# Side-chain swaps in a minibinder against a bacterial PLP-dependent lyase/thiolase

The site on this bacterial PLP-dependent lyase/thiolase posed a mixed chemical problem. Aromatic and aliphatic side chains lay among arginines, a histidine and exposed loop backbone, so a binder had to cover nonpolar surface while accommodating polar groups that would otherwise face water.

Target sequence: MNATLTRFPLTRPEENGPAVLWGGMYESGSLKHLTYELCLNAAPRDARGFVEISGSSTALALDLLGRRRRLPTVAVADASGRDHLTRRGFRGRVHTITSIGEAHEVCLEYERAGWYWPRQFTNPALVGYVERWAWRLLRQLRADWPGIRHLVCGFGTGATVAGLHRVFAPLGYAVVGLQARRGDPVPGWRNYALQNVGEQDLFHRYQADIPLATAAGADAPGRGALQSLVAFAHTHTHPEQVLVISHDGRPRGDLAGRSDDRPPWVRPRSPALTDRPRPLG

The starting design was a helical minibinder of 88 residues: SLVEYLKDEKNRKKVMELLNELEDLLEEMKQKAIKEGKGNYDPNEVFYIIIMKMSVQDMQYLLNQKDFEKVEKTFKDFIEYVEKVAKE

This is the structural model for those sequences.
């Protein structure tokens, strides 16, 4: 349920459906918690705080993990991102921008003042941090879920799907990255900030466009993201061999740590991908 | 005005096609910058391209929502950003 989970929160909500990794069970509300814990452990010891272009999961992870280190966080975001962070309990400072073009110089100013800027859109080390926790996921899958042979993951920056691919694909797993179709109403899955590691186009081979609003029944963006991943898993001849990577989903009510009596795609409690478009400018 | 232009469905389809082509061009530019750097690419150069792609993707979304005023604002911000980057 929180940051001290010793095992990945995996369940099978439907008997003949995919297994789900519930990223929303981590204390900052998403899988970014795992990646940024490793990132901040590697940050300069004399950093005065953390700065990042984010109005969502990355900012929330930096905020919680930074406060544990007694360091402040600055999120650089537009008004929509600021409002989203406020609703999610963000306690850091938001440097509000009116256009995304301002963001780079703002972050550089903080960096020159001694703040650590992870650079979530371009930093290849983030893929490496994903690899590190992905090895733990592999060990748990081999031990407890030996029938899983496919991973399905939506992506925005690409760090998570890239790191999973680096660990799982050489071992014969299919790793499928999904992005929203162009102009779909939920932009959080758009492939606009892939990691600059030169290998990112490998994921397009397994990519499928999913109309997130259609998959969600047009209710809510984040609910559509999980429902779209689950719907894609059901196009597989053996959906039970698929693990859906839910970035910020939580099992509803009594489903935590259990399988099968409710669809896992009913509205997640921590809707980083569900309430509003990602802050883009 | 761009807002009035976008009220016509044929014009919206044409603009969407142009946005799709622009997104593809920006992705090609990003991949080229990464390959030419051979692991030592200029992160500022790639970052500028990513920001341009984000603006294009926002316009695609806003156009489908028929929020033409926000499409126009995002377009103006995009052009201003492109001009700023070109001066540097």
């Amino acid at each position: 349920m929180n940051a001290t989970l010793t095992r990945f929160p995996l369940t099978r909500p439907e008997e003949n459906g995919p297994a789900v990794l519930w990223g929303g069970m981590y204390e900052s509300g998403s899988l970014k918690h795992l990646t940024y814990e490793l990132c901040l452990n590697a940050a300069p010891r004399d950093a005065r705080g953390f700065v990042e272009i984010s109005g969502s999961s990355t900012a929330l992870a930096l905020d919680l993990l930074g406060r544990r280190r007694r360091l402040p966080t600055v999120a650089v975001a537009d008004a929509s991102g600021r409002d989203h962070l406020t609703r999610r309990g963000f306690r850091g400072r938001v440097h509000t921008i009116t256009s995304i073009g301002e963001a780079h110089e703002v972050c550089l100013e903080y960096e020159r003042a001694g703040w650590y800027w992870p650079r979530q859109f371009t930093n290849p080390a983030l893929v490496g941090y994903v690899e590190r926790w992905a090895w733990r996921l592999l060990r748990q899958l081999r031990a407890d879920w030996p029938g899983i042979r496919h991973l399905v993951c939506g992506f925005g920056t690409g760090a998570t799907v890239a790191g999973l691919h680096r660990v799982f694909a050489p071992l014969g797993y299919a790793v499928v990255g999904l992005q929203a179709r162009r102009g779909d109403p939920v932009p959080g899955w758009r492939n606009y900030a892939l990691q600059n590691v030169g290998e990112q186009d490998l994921f397009h081979r397994y990519q499928a466009d999913i109309p997130l609003a259609t998959a969600a029944g047009a209710d809510a963006p984040g609910r559509g993201a999980l429902q779209s991943l689950v719907a894609f898993a059901h196009t597989h001849t053996h959906p039970e061999q698929v693990l859906v990577i839910s970035h910020d989903g939580r099992p509803r009510g009594d489903l935590a740590g259990r399988s099968d009596d409710r669809p896992p795609w009913v509205r997640p409690r921590s809707p980083a991908l569900t309430d509003r478009p990602r802050p883009l400018g | 005005s761009l807002v009035e232009y976008l009220k016509d469905e044929k014009n919206r389809k044409k603009v969407m096609e142009l946005l799709n082509e622009l997104e593809d061009l920006l992705e090609e530019m990003k991949q080229k910058a990464i390959k030419e750097g051979k692991g030592n690419y200029d992160p500022n150069e790639v970052f500028y391209i990513i920001i341009m792609k984000m603006s294009v993707q926002d316009m695609q979304y806003l156009l489908n929502q028929k929020d033409f005023e926000k499409v126009e604002k995002t377009f103006k911000d995009f052009i201003e950003y492109v001009e700023k980057v070109a001066k540097e």

Every structure was computed, as was every verdict on whether a swap strengthened, weakened or maintained binding; nothing was measured. Each mutant was built on, and compared with, the best design so far, called the template.

## Along binder helix 3 and the preceding loop

The first mutant changed binder asparagine 44 to glutamine. The asparagine had rested against target His104 and formed a hydrogen bond with it. The modelled interaction stayed about the same. Glutamine made the same contacts, suggesting that the position had room for a longer amide, and the swap was not kept.

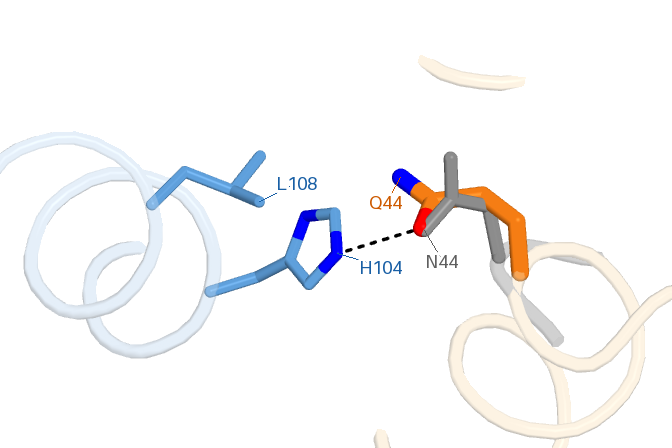
Asparagine 44 (gray) to glutamine (orange), with target His104 and Leu108 in blue. The close-ups each come from a single predicted structure, whose polar contacts are dashed; a bond that most other predictions lack is treated as absent in the text.

Next came binder tyrosine 61 to valine, where the ring had lain against target Pro185. The modelled interaction got stronger, and Val61 entered the template. Valine touched target Gly183 as well as Pro185. A broad, rigid ring may have been an awkward fit against this loop.

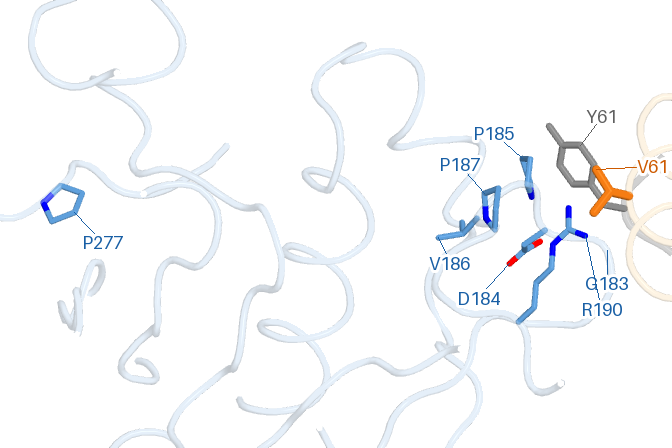
Tyrosine 61 to valine, beside the target loop from Gly183 to Pro187.

Swapping binder aspartate 58 to glutamate lengthened a side chain that formed a salt bridge with target Arg190. The modelled interaction held steady, and the template kept aspartate. Glutamate preserved the bridge, and binder Tyr41 gained a hydrogen bond to the backbone of target Thr122. However, the new carboxylate lay near target Asp78, whose like charge may have offset any benefit.

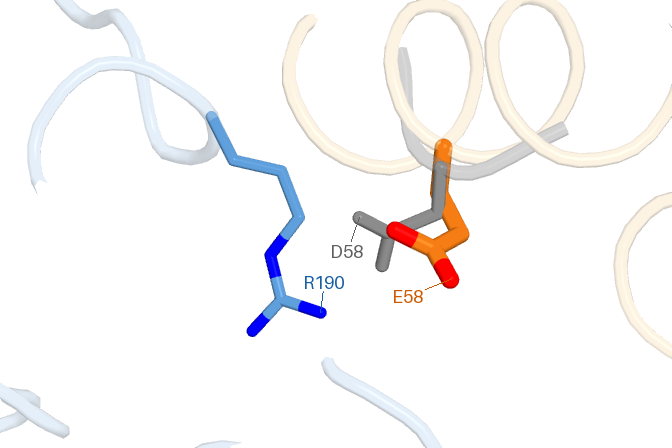
Aspartate 58 to glutamate, with target Arg190.

In the loop before helix 3, binder tyrosine 41 was changed to histidine. In the template, the tyrosine formed a hydrogen bond with target Gln195. Little changed in the strength of the modelled interaction, so Tyr41 stayed. Histidine found no consistent partner, which implied that this hydrogen bond contributed little.

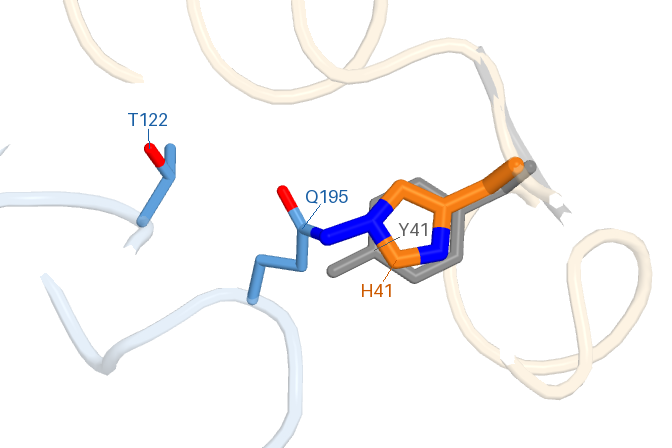
Tyrosine 41 to histidine, with target Thr122 and Gln195.

Binder glutamine 57 to threonine shortened a residue that lay against target Arg190 and Tyr192. The modelled interaction was essentially unchanged, and the swap was set aside. Threonine only grazed target Arg190, Asn191 and Tyr192, while binder Ile50 picked up target Leu194. Either the glutamine contacts were minor or the new contact compensated.

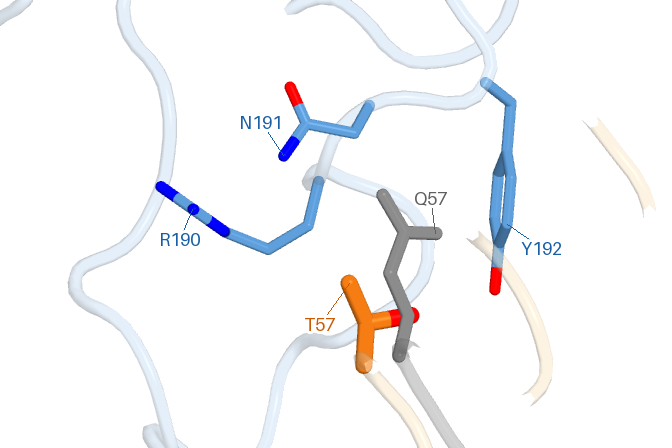
Glutamine 57 to threonine, facing target Arg190, Asn191 and Tyr192.

## Around target His104 and Phe121

Binder tyrosine 48 to lysine replaced a ring that leaned on target His104. This mutant gave a stronger modelled interaction and became the template. Lysine still touched His104, binder Ile51 now reached it too, and binder Tyr41 formed a hydrogen bond to the backbone of target Thr122. The slimmer, flexible chain may have let the neighbouring residues settle closer; no salt bridge appeared to suggest a role for its charge.

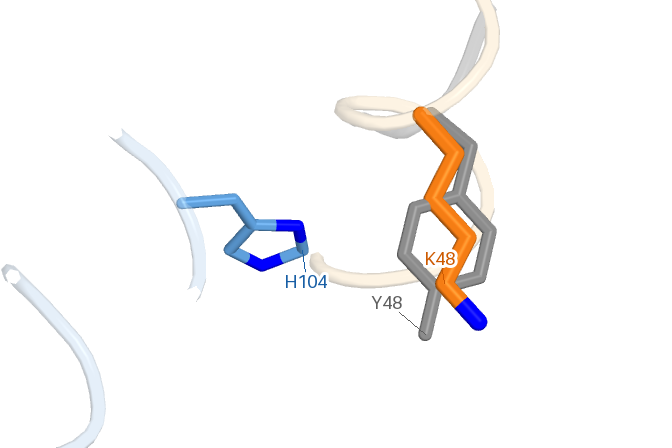
Tyrosine 48 to lysine, next to target His104.

A double mutant combined binder asparagine 44 to methionine with lysine 53 to tyrosine. Asn44 had formed a hydrogen bond with target His104, and Lys53 with the backbone of target Asn191. The modelled interaction became much weaker, and both swaps were dropped. The new residues touched the same partners without hydrogen bonds. Binder Phe47 also lost target Trp117, and binder Ile51 lost His104. Covering polar groups without satisfying them was a plausible cause, although the cost could not be assigned to either swap.

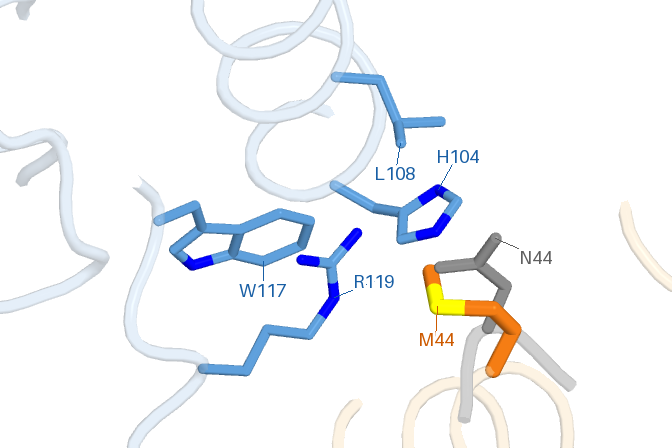
Asparagine 44 to methionine, among target His104, Leu108, Trp117 and Arg119.

Binder isoleucine 50 to lysine was paired with isoleucine 51 to valine. Ile50 had sat against target Phe121, and Ile51 against target Ile100 and His104. The result was a far weaker modelled interaction, so the template retained both isoleucines. Lys50 touched Phe121 and Leu194 of the target and formed a hydrogen bond to the Phe121 backbone. Val51 reached only Ile100, and binder Phe47 lost target Trp117. Placing a charge on nonpolar surface, trimming the adjacent side chain, or both probably cost more than the hydrogen bond returned.

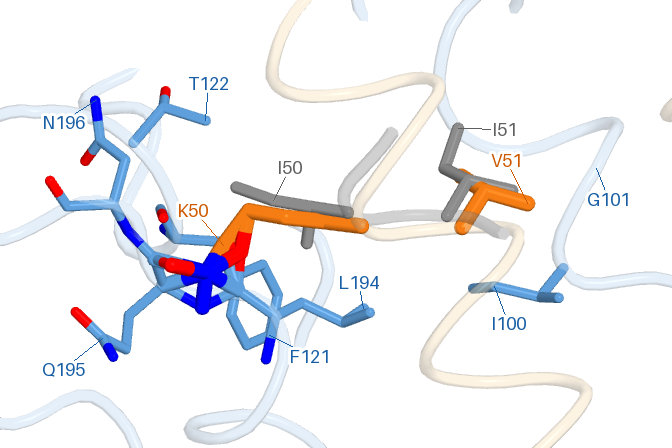
Isoleucine 50 to lysine and isoleucine 51 to valine, near target Ile100, Phe121 and Leu194.

Another mutant carried binder asparagine 44 to aspartate and phenylalanine 47 to leucine. Asn44 had bonded to target His104, while Phe47 had contacted target Ile53, His104, Trp117, Phe121 and Thr122. The modelled interaction grew stronger, and both swaps were carried forward. Asp44 kept the hydrogen bond and added a salt bridge to target Arg119, while Leu47 retained His104, Trp117 and Phe121. Binder Tyr41 and Val46 came to rest on Thr122, and binder Pro43 on Arg119. The new charge, the smaller hydrophobic side chain or their combination may have seated this end of the helix more snugly.

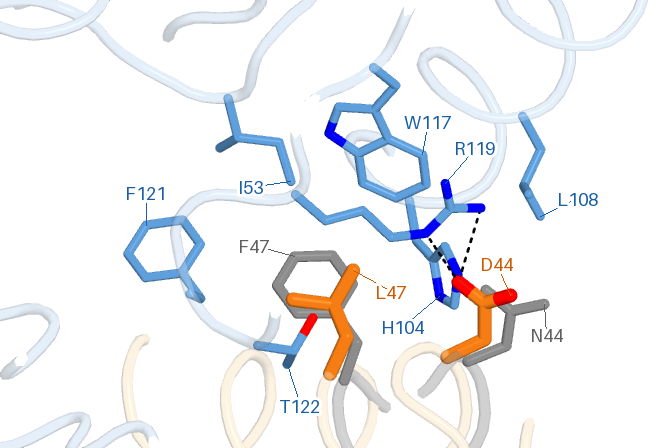
Asparagine 44 to aspartate and phenylalanine 47 to leucine, with target His104, Trp117, Arg119 and Phe121.

## The loops bearing target Thr122 and Asn196

On helix 2, binder glutamine 31 to serine shortened a residue that only brushed target Asn196. The modelled interaction was neither clearly stronger nor weaker, and Gln31 remained. Serine made no lasting contact, but there had apparently been little to lose.

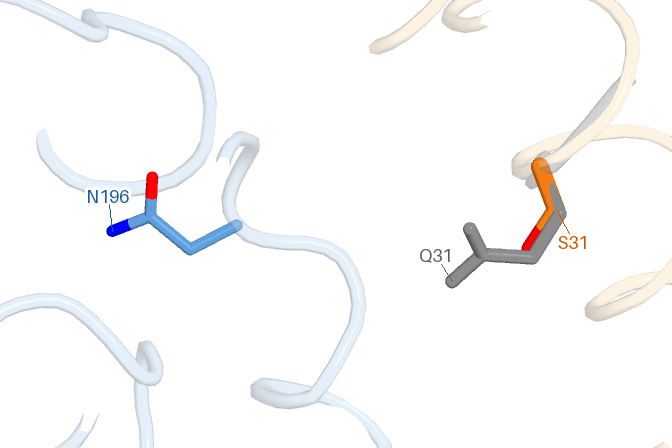
Glutamine 31 to serine, with target Asn196.

Binder proline 43 to threonine came together with glutamine 57 to valine. The old residues had touched target Arg119 and Arg190, respectively. The modelled interaction remained comparable, and neither swap was adopted. Thr43 skimmed target Thr122, and Val57 met Arg190 and target Tyr192. Binder Asp42 gained a hydrogen bond to Thr122, while binder Tyr41 lost its own and reached target Pro124. Binder Val46 left Thr122, and the salt bridge from binder Asp44 to Arg119 disappeared. These gains and losses may have balanced, which cautioned against crediting that bridge alone for the earlier improvement.

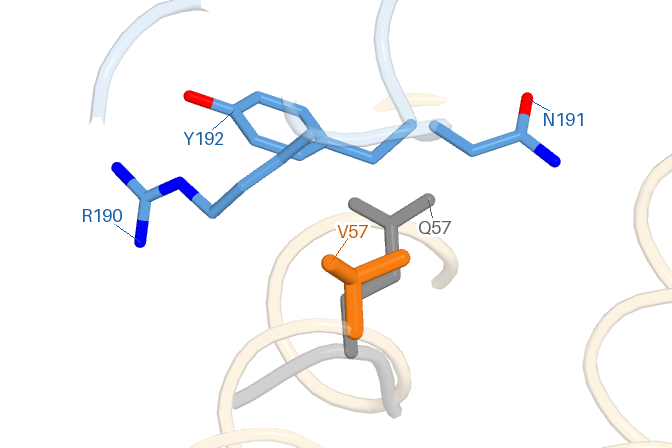
Glutamine 57 to valine, with target Arg190, Asn191 and Tyr192.

Binder proline 43 to leucine was then combined with serine 55 to asparagine. Pro43 had lain against target Arg119, and Ser55 had scarcely reached target Ile100. No appreciable change in the modelled interaction followed, and the template stood. Leu43 contacted target Arg119, Thr122 and Asn123, with a backbone hydrogen bond to Thr122, while Asn55 remained marginal. The contacts did not explain the lack of gain.

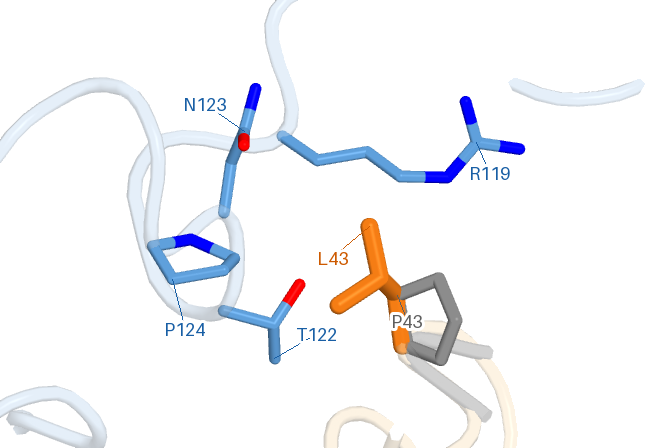
Proline 43 to leucine, beside target Arg119, Thr122, Asn123 and Pro124.

## The flanks near target Ser99 and Arg182

Binder glutamate 23 to serine and aspartate 77 to valine were made together. Glu23 had formed a salt bridge with target Arg182, and Asp77 had touched target Ser99. The modelled interaction got weaker, and the template kept both acids. Ser23 hardly reached Arg182, whereas Val77 still met Ser99. Binder Asn20 no longer rested on Arg182, and binder Lys73 lost its hydrogen bond to the backbone of target Thr98. The broken salt bridge was a likely contributor, but neither swap was tested alone.

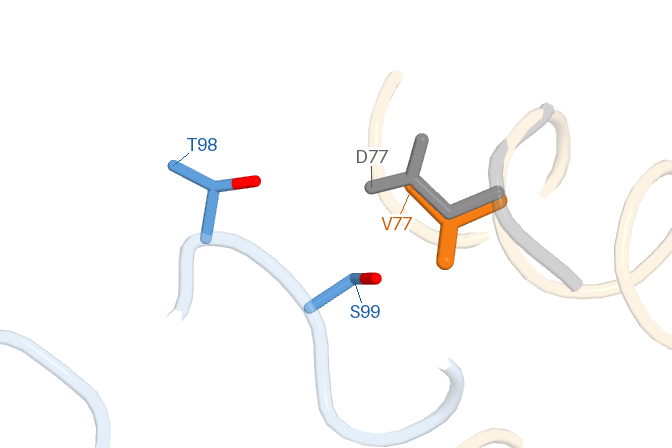
Aspartate 77 to valine, with target Thr98 and Ser99.

Binder glutamine 57 to valine was next made by itself, where glutamine had touched target Arg190. The modelled interaction kept roughly its strength, and the swap was not retained. Valine maintained that contact, although binder Tyr41 no longer lay against target Thr122. Together with the threonine result, this suggested that position 57 did not need an amide.

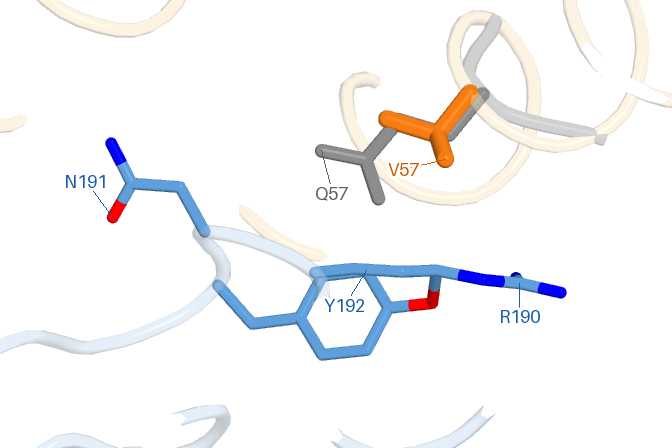
Glutamine 57 to valine, opposite target Arg190, Asn191 and Tyr192.

Binder asparagine 20 to tyrosine altered a residue that touched target Arg182 and bonded to it through the binder backbone. This left the modelled interaction about level, and Asn20 stayed. Tyrosine reproduced the contacts, presumably because a main-chain hydrogen bond depends little on the side chain.

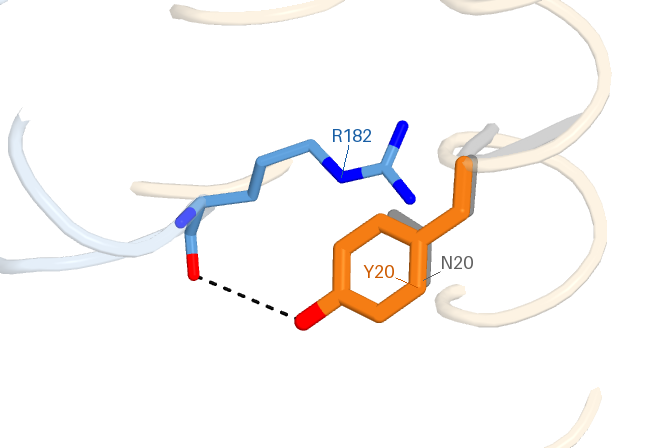
Asparagine 20 to tyrosine, with target Arg182.

Binder valine 61 to arginine replaced the residue lying against target Gly183 and Pro185. The modelled interaction was much as before, and the template kept valine. Arginine touched only Pro185. Neither small size nor contact with Gly183 therefore seemed essential, and the earlier gain here may have come mainly from removing the tyrosine ring.

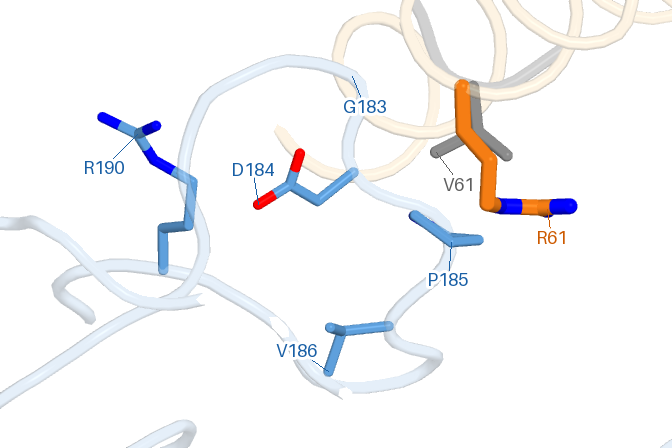
Valine 61 to arginine, near target Gly183, Asp184, Pro185 and Arg190.

## The whole interface

The best design carried tyrosine 61 to valine, tyrosine 48 to lysine, asparagine 44 to aspartate and phenylalanine 47 to leucine, all on helix 3. Its modelled interaction was much stronger than that of the starting design, and its interface was predicted with confidence.

Final sequence: SLVEYLKDEKNRKKVMELLNELEDLLEEMKQKAIKEGKGNYDPDEVLKIIIMKMSVQDMQVLLNQKDFEKVEKTFKDFIEYVEKVAKE

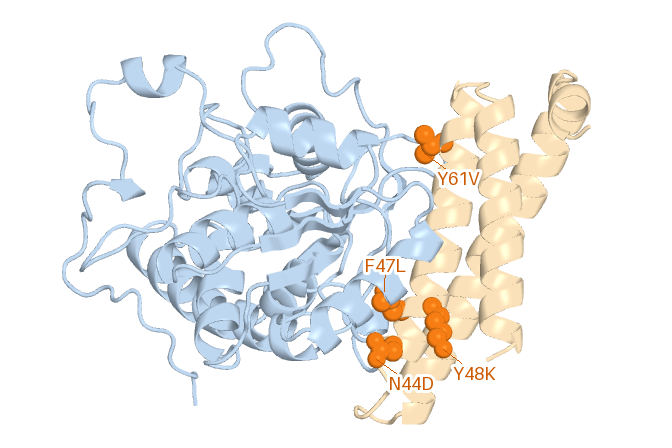
The final complex, with the target in pale blue, the binder in pale orange and side chains that differ from the start as orange spheres.

The predictions favored an aliphatic centre, with binder Leu47, Ile50, Ile51 and Met54 covering target Ile100, His104, Trp117, Phe121 and Tyr192, although Met54 was never varied. Beside it, they favored a hydrogen-bonding partner for target His104 at binder position 44, where aspartate could also reach target Arg119. Binder Glu23 and Asp24 supplied acids opposite target Arg182. Non-aromatic residues did better than tyrosine at binder positions 48 and 61, while positions 20, 31, 41, 43, 55, 57 and 58 tolerated the swaps tried.

The changes to avoid were seen only in pairs. The predictions disfavored a charge at binder position 50 with a shorter side chain at 51, loss of the hydrogen bonds at 44 and 53, and removal of the acids at 23 and 77.